Q: The target is a putative zinc ribbon domain-containing protein from Bacillales: MTKTFCQSCSMPMVDAHILGTEKDGSKNSEYCLYCYEEGAFKQPDITMEQMIEICVPFLKEEGMEENAARAMLQKHLPELARWKTVS

The starting minibinder has 73 residues: SESEVEKIILALLGLMVYLKWRIKELERELRRGGVSERRRRKIERIIRSARKKLEPYAELFKQALEELRRMRQ

Predicted structure:
Amino acid sequence: MTKTFCQSCSMPMVDAHILGTEKDGSKNSEYCLYCYEEGAFKQPDITMEQMIEICVPFLKEEGMEENAARAMLQKHLPELARWKTVS
Amino acid sequence: SESEVEKIILALLGLMVYLKWRIKELERELRRGGVSERRRRKIERIIRSARKKLEPYAELFKQALEELRRMRQ
């Protein structure tokens, strides 16, 4: 069974409540409710680096050191669909 | 592998963030008022259940951090 992760923030997509929504109200299985609503990103202009900095404090709160948290996010977020495409 | 442990760390973080957000929303509902005693008891049960789930997730998160540290010396 393949686990899915939000392709914007890496949130695990474990049930329907965490899925984002399309404009018609149907669930989106690629992006979570924190990132994607009504067919659009909630923060469409945010950069990957800004997303990383949003996530770092949450990892620190749970006991991860800041530099380690940033390095881990810098390693994994570029592989997500939202950030993978470089123009 | 380090990448597999790191993915577990991110998954556990996401689950804990979701549960903490859910608890916060429910507590806000209780504070704003207008809820029946029956609804209040139901919300309190949901909050207790969510907090109980956070404990093993936090423990697994710490174990994953220790495993990552061991891999790196």
């Amino acid at each position: 069974m393949t686990k899915t992760f939000c392709q914007s923030c890496s949130m695990p997509m474990v049930d329907a409540h965490i899925l984002g929504t399309e404009k018609d109200g149907s669930k989106n299985s690629e992006y979570c409710l924190y990132c994607y609503e009504e067919g659009a990103f909630k923060q469409p202009d945010i950069t990957m680096e800004q997303m990383i900095e949003i996530c770092v404090p949450f990892l620190k709160e749970e006991g991860m050191e800041e530099n380690a948290a940033r390095a881990m996010l810098q390693k994994h977020l570029p592989e997500l669909a939202r950030w993978k495409t470089v123009s | 592998s380090e990448s597999e442990v790191e993915k577990i760390i991110l998954a556990l973080l996401g689950l804990m963030v979701y549960l903490k957000w859910r608890i916060k929303e429910l507590e806000r509902e209780l504070r704003r008022g207008g809820v029946s005693e029956r609804r209040r008891r139901k919300i309190e049960r949901i909050i207790r259940s969510a907090r109980k789930k956070l404990e093993p997730y936090a423990e697994l998160f710490k174990q994953a951090l220790e495993e990552l540290r061991r891999m790196r010396q």

Where do they meet?

A: The binder's first helix runs from target M72, K75 and H76, past F58, L59 and E62, to V14, I18 and Y34. Its second helix adds F61 and L65, against target L59 and E62 through M64. All structures and outcomes here come from comparing computed models, and none is measured.

Q: Can L15E, W21M and F61H together be regarded as beneficial?

A: No, they are predicted to be highly detrimental. Binder L15 originally rests on target P12 and V14, W21 on target Y34, and F61 on target L59 and E62. The variant has no reliable placement. Putting charge against a nonpolar patch may hurt, but the edits are not separated.

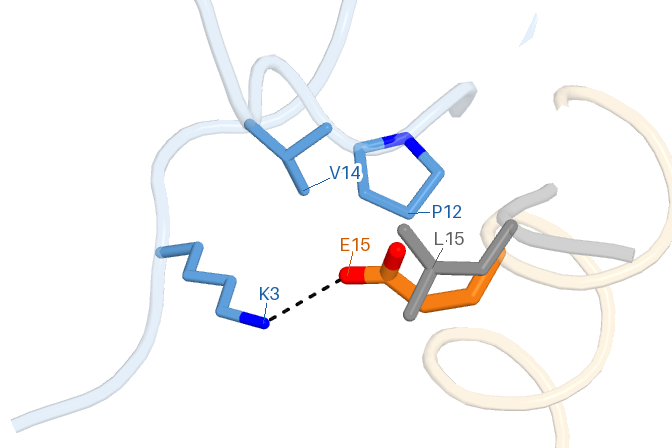
L15E beside target K3, P12 and V14, with the old side chain gray, the new one orange and target residues blue. Only one of the repeated predictions is pictured each time, with dashes for its possible hydrogen bonds; the discussion ignores those that don't recur across predictions.

Q: Is binding stronger or weaker with W21M and A58P?

A: Stronger, in the prediction. Flexible methionine keeps tryptophan's contact with target Y34, while position 58 makes no steady contact either way. Binder Y18 gains packing on target V14 and D15 and a hydrogen bond to D15, though binder K20 loses its salt bridge to target E61. Either edit could be responsible. Both enter the parent sequence, the best design so far, on which further edits are made.

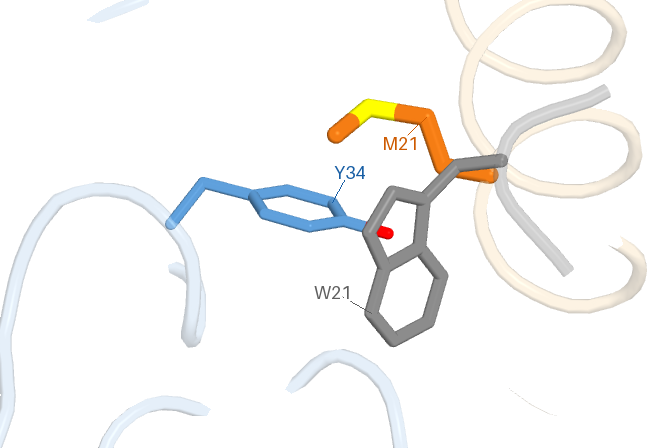
W21M beside target Y34.

Q: Does binding rise after I9E and M21W?

A: No, predicted binding falls sharply. Binder I9 lies against target M72 and M21 against target Y34, but the variant cannot be placed with confidence. Since the starting design accommodates W21, a charge replacing nonpolar I9 is the likelier cause.

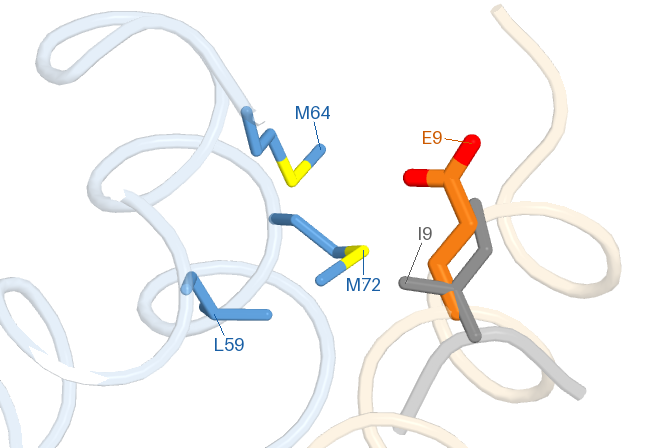
I9E laid onto the earlier design's pose, with target L59, M64 and M72.

Q: What does K20R do to the interaction?

A: It tightens the modelled interaction and joins the parent sequence. Both lysine and arginine form a salt bridge from the first helix to target E62. Arginine's broader charged group may pair better, though the contacts alone don't explain the gain.

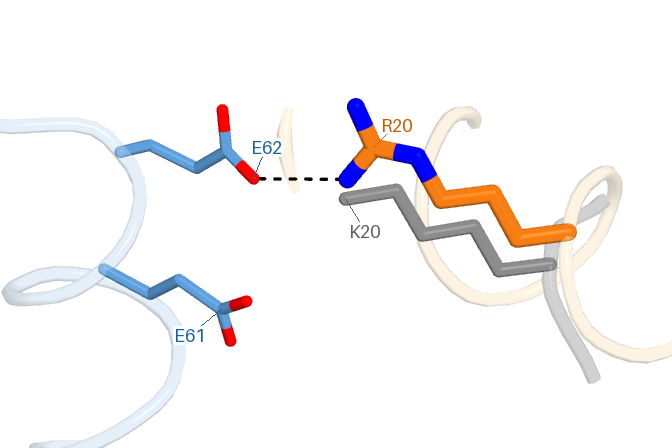
K20R beside target E61 and E62.

Q: What would you expect from L10Y?

A: Expect much weaker binding. Binder L10 nestles against target M72 and H76, and with tyrosine no convincing complex emerges. The larger, hydroxyl-bearing ring probably fits poorly there.

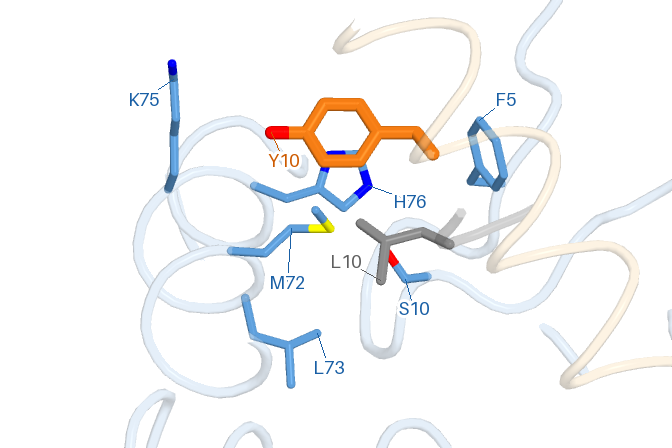
L10Y with target F5, S10, M72, L73, K75 and H76.

Q: Is V17I beneficial?

A: No, it is predicted to be inconsequential, so V17 stays. Isoleucine keeps the contact with target F58 and also reaches M11, but binder Y18 loses its packing on target Y34. The changes may cancel.

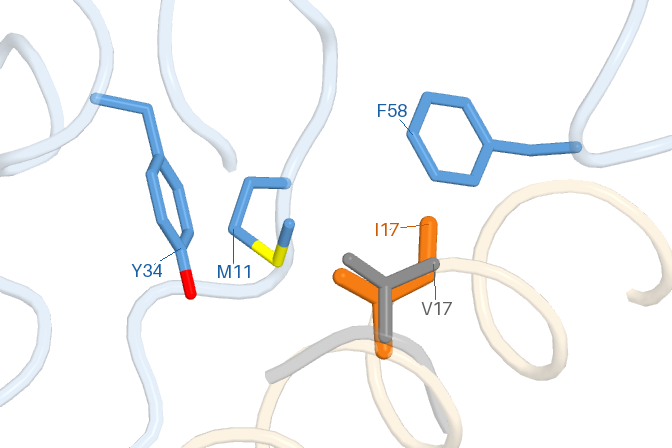
V17I with target M11, Y34 and F58.

Q: Stronger or weaker with E6M, V17L and Y18H?

A: Far weaker, by prediction, with no dependable pose. In the parent sequence, E6 forms a salt bridge to target K75 and a hydrogen bond to H76, V17 touches target F58, and Y18 spans target V14, D15, H17, I18 and Y34. Methionine lacks the charge and histidine has less reach, so both ends of the interface may suffer.

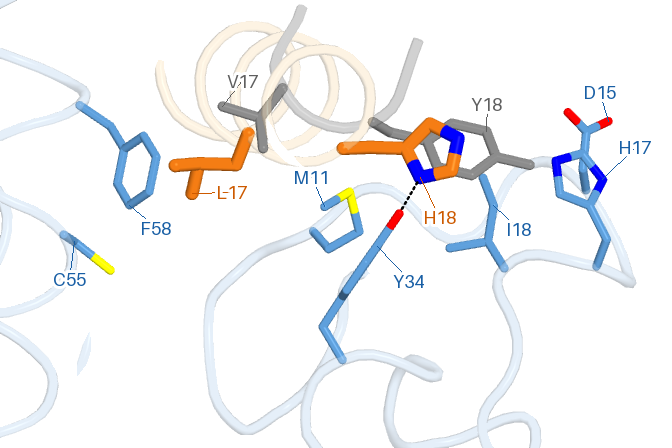
Y18H and V17L with target residues including D15, H17, I18, Y34 and F58.

Q: Does binding rise after L10Q?

A: No, it falls steeply in the model, and the binder's placement becomes uncertain. Glutamine is near leucine in size but polar, which suggests that packing on target M72 and H76 needs a hydrophobic side chain.

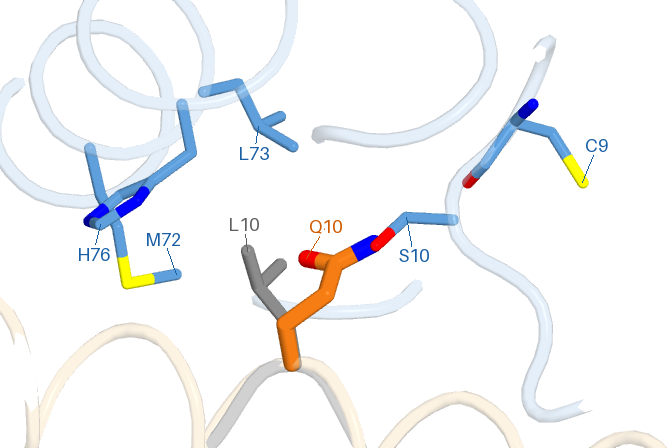
L10Q laid onto the earlier design's pose, near target M72, L73 and H76.

Q: What do Y18V, M21V and L65W do to the interaction?

A: They loosen it, according to the prediction. Binder V18 touches only target M11 and I18, giving up the hydrogen bond to D15, while V21 still meets target Y34. Binder L65 rests on target G63 and M64; tryptophan instead hydrogen-bonds to the G63 backbone and covers M64, E65 and A68. Those gains may not repay the loss of tyrosine.

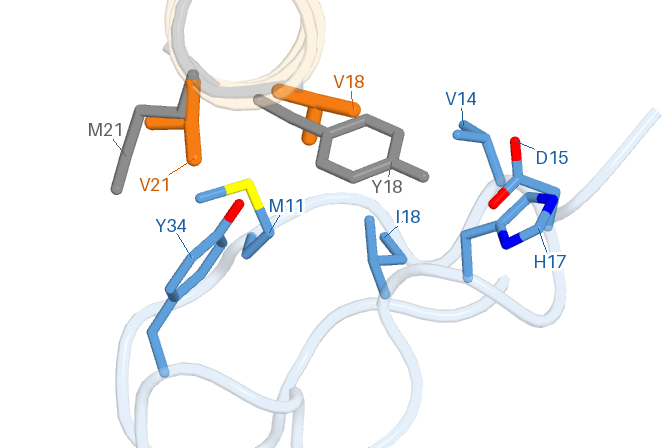
Y18V and M21V with target M11, V14, D15, H17, I18 and Y34.

Q: What would you expect from S3D, E27R and E66A?

A: Expect roughly unchanged binding, so none is kept. Position 3 trades a hydrogen bond to target K75 for a salt bridge and touches H76. However, binder R72 now sits near the like-charged K75, possibly offsetting that. Positions 27 and 66 make no lasting target contact.

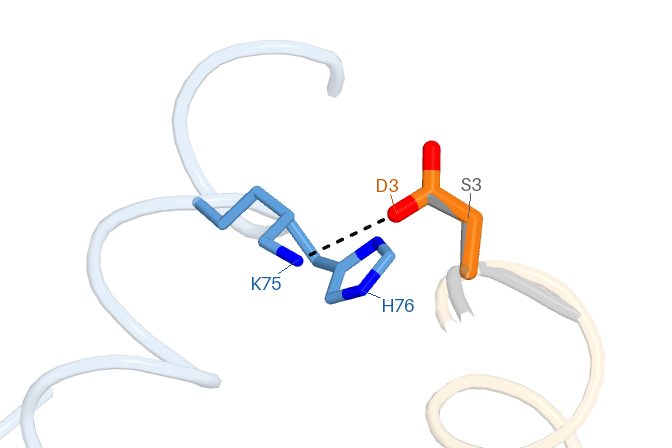
S3D beside target K75 and H76.

Q: Are L10R, L13N and L68G beneficial?

A: No, they are computed to be severely detrimental, leaving no clear binding mode. Binder L10 loses its place on target M72 and H76, and L13 on target F58 and L59; binder L68 only grazes target M64 to begin with. Polar replacements probably suit these patches badly, and glycine may weaken the second helix.

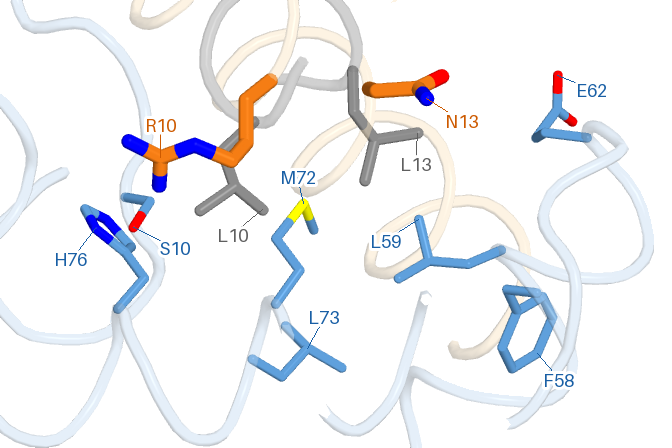
L10R and L13N with target residues including F58, L59, M72 and H76.

Q: Stronger or weaker with S3D alone?

A: Neither; predicted binding is about equal, and S3 stays. Aspartate again pairs with target K75 and touches H76, and binder R72 again approaches K75. A new salt bridge need not beat an existing hydrogen bond.

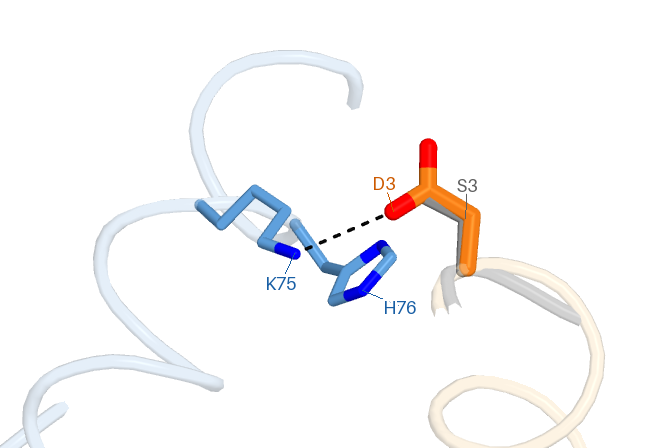
S3D with target K75 and H76.

Q: Does binding rise after L10A, V17A and R22A?

A: No, it is predicted to fall greatly, without a trustworthy pose. Alanine trims the side chains that meet target M72 and H76, F58, and H17, respectively. Too little packing probably remains, though no single edit can be blamed.

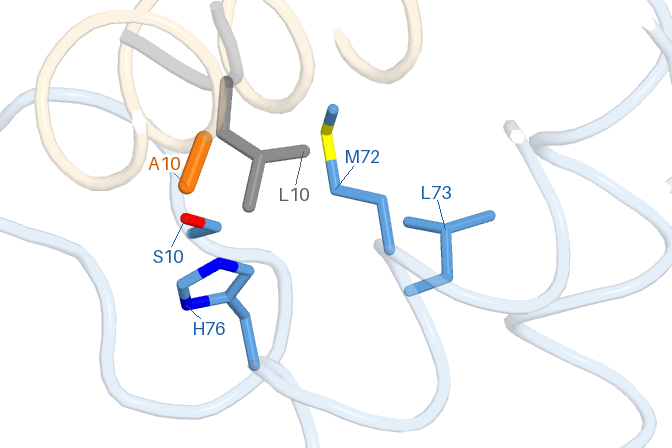
L10A with target S10, M72, L73 and H76.

Q: What does K52R do to the interaction?

A: Nothing notable; the modelled interaction holds. Neither side chain steadily reaches the target from this part of the second helix, and K52 stays.

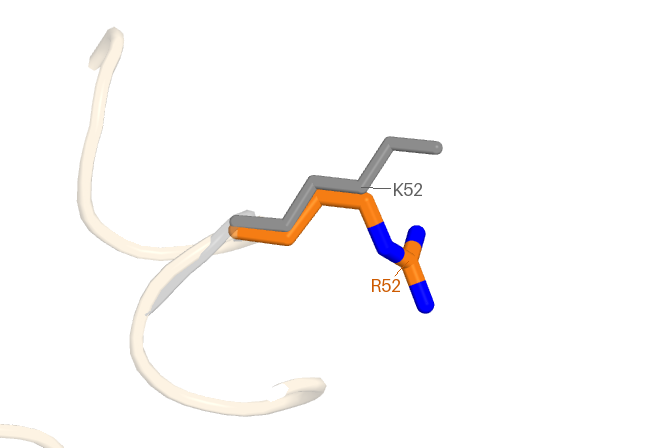
K52R, with no target residue close enough to draw.

Q: What would you expect from I9V?

A: Expect about the same binding. Valine is shorter but still nonpolar and still meets target M72, while binder V17 picks up target M11. The parent sequence keeps I9.

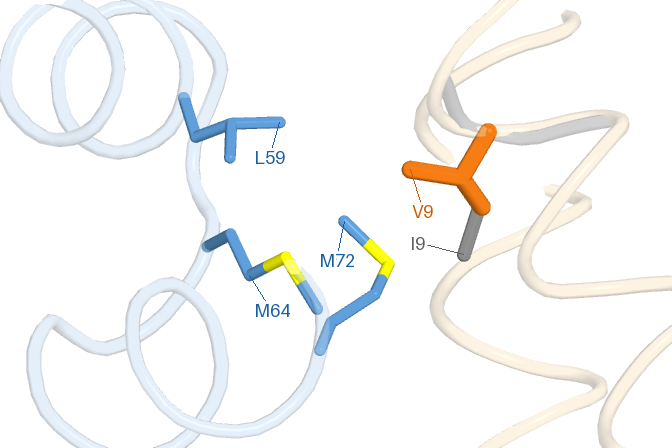
I9V with target L59, M64 and M72.

Q: Can L13V, M16I and R72Q be regarded as beneficial?

A: Yes, they are predicted to be beneficial, and all three enter the parent sequence. Binder V13 keeps the packing on target F58 and L59, and I16 that on target E62, while binder L65 loses target G63. Binder position 72 has no steady contact before or after. Removing its positive charge might help near target K75, but the contacts don't explain the improvement.

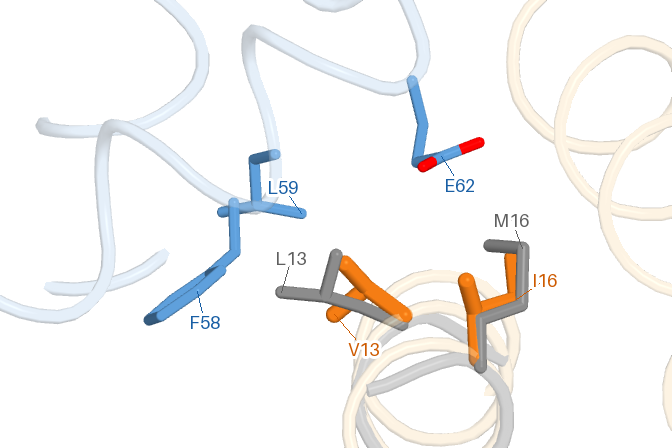
L13V and M16I with target F58, L59 and E62.

Q: Stronger or weaker with Y18T?

A: Much weaker, in the prediction. Tyrosine covers target V14, D15, H17, I18 and Y34 and hydrogen-bonds to D15, whereas threonine merely brushes target M11 and I18. Binder S3 also loses its bond to target K75, and a new salt bridge from binder R20 to target E61 does not compensate. A hydroxyl without the ring's reach seems insufficient.

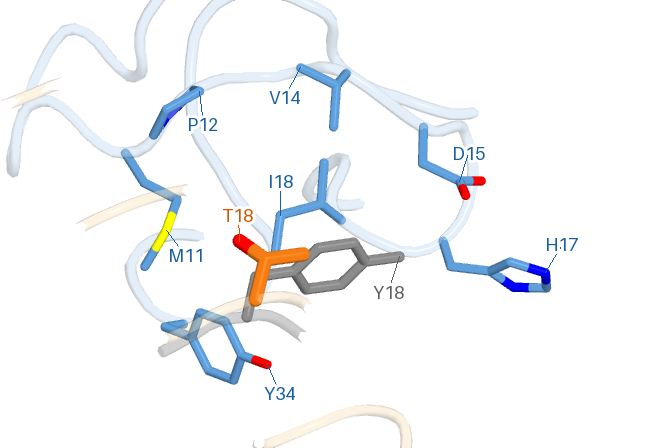
Y18T with target residues including M11, V14, D15, H17, I18 and Y34.

Q: Does binding rise after E27Q and I46T?

A: No, predicted binding stays flat. These positions, one on each helix, have no stable target contact before or after, and neither edit is kept.

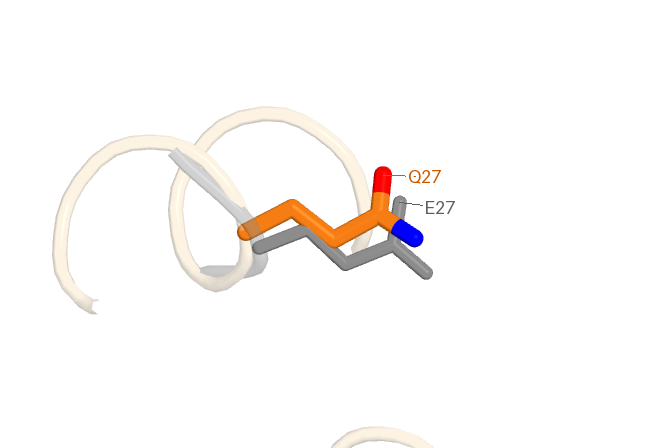
E27Q, with no target residue near enough to show.

Q: What do E6I, L15M and F61L do to the interaction?

A: They greatly loosen it in the model. Binder I6 retains only target M72, losing the salt bridge to K75 and the hydrogen bond to H76. Binder M15 keeps target P12 and V14, while L61 keeps target E62 but loses L59. Target K75 also loses binder S3 and pairs with binder E2 instead. The lost polar bonds plausibly matter, though their share is not isolated.

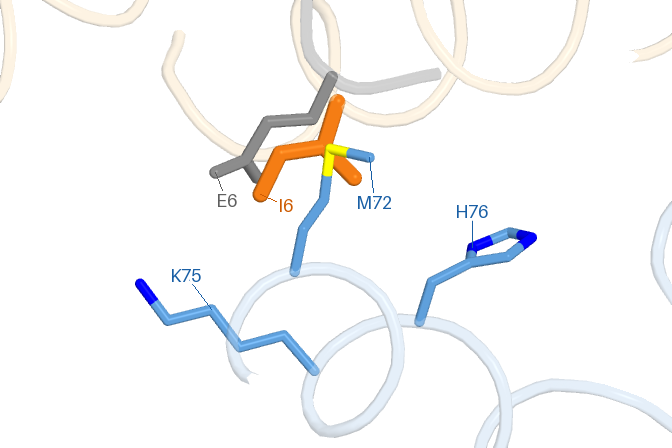
E6I with target M72, K75 and H76.

Q: Which design is best overall?

A: The one carrying L13V, M16I, K20R, W21M, A58P and R72Q. Its interface is confidently modelled, and it is predicted to bind far better than the start: SESEVEKIILALVGLIVYLRMRIKELERELRRGGVSERRRRKIERIIRSARKKLEPYPELFKQALEELRRMQQ

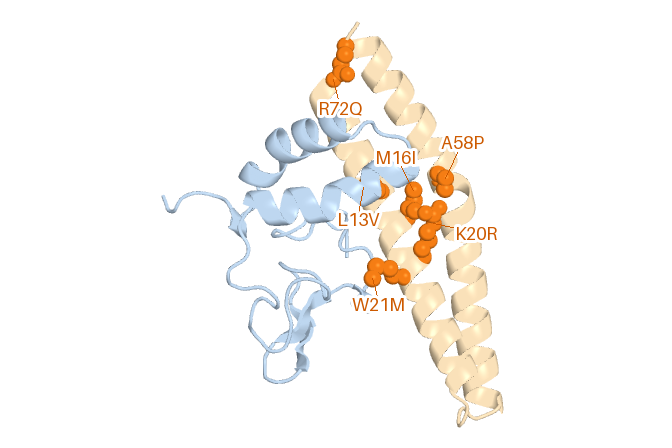
The final complex, with the target pale blue, the binder pale orange and side chains that differ from the start as orange spheres.

Q: What does this target want from a binder?

A: The predictions favor a helix with a nonpolar face and well-placed polar partners. The clearest preferences are leucine at binder position 10, against target M72 and H76, and tyrosine at 18, spreading across the patch around target D15.

They also favor aliphatic side chains at binder positions 9, 13 and 17, facing target M72, L59 and F58, and arginine at 20 for target E62. Evidence from combined edits is less certain, but supports glutamate at 6 for target K75 and H76, and nonpolar residues at binder positions 15, 16, 21 and 61.

They disfavor charge on the nonpolar face, a polar or bulky replacement for binder L10, and a short side chain in place of Y18. Designs that change only positions away from the interface are predicted to gain little, and extra contacts alone do not ensure improvement.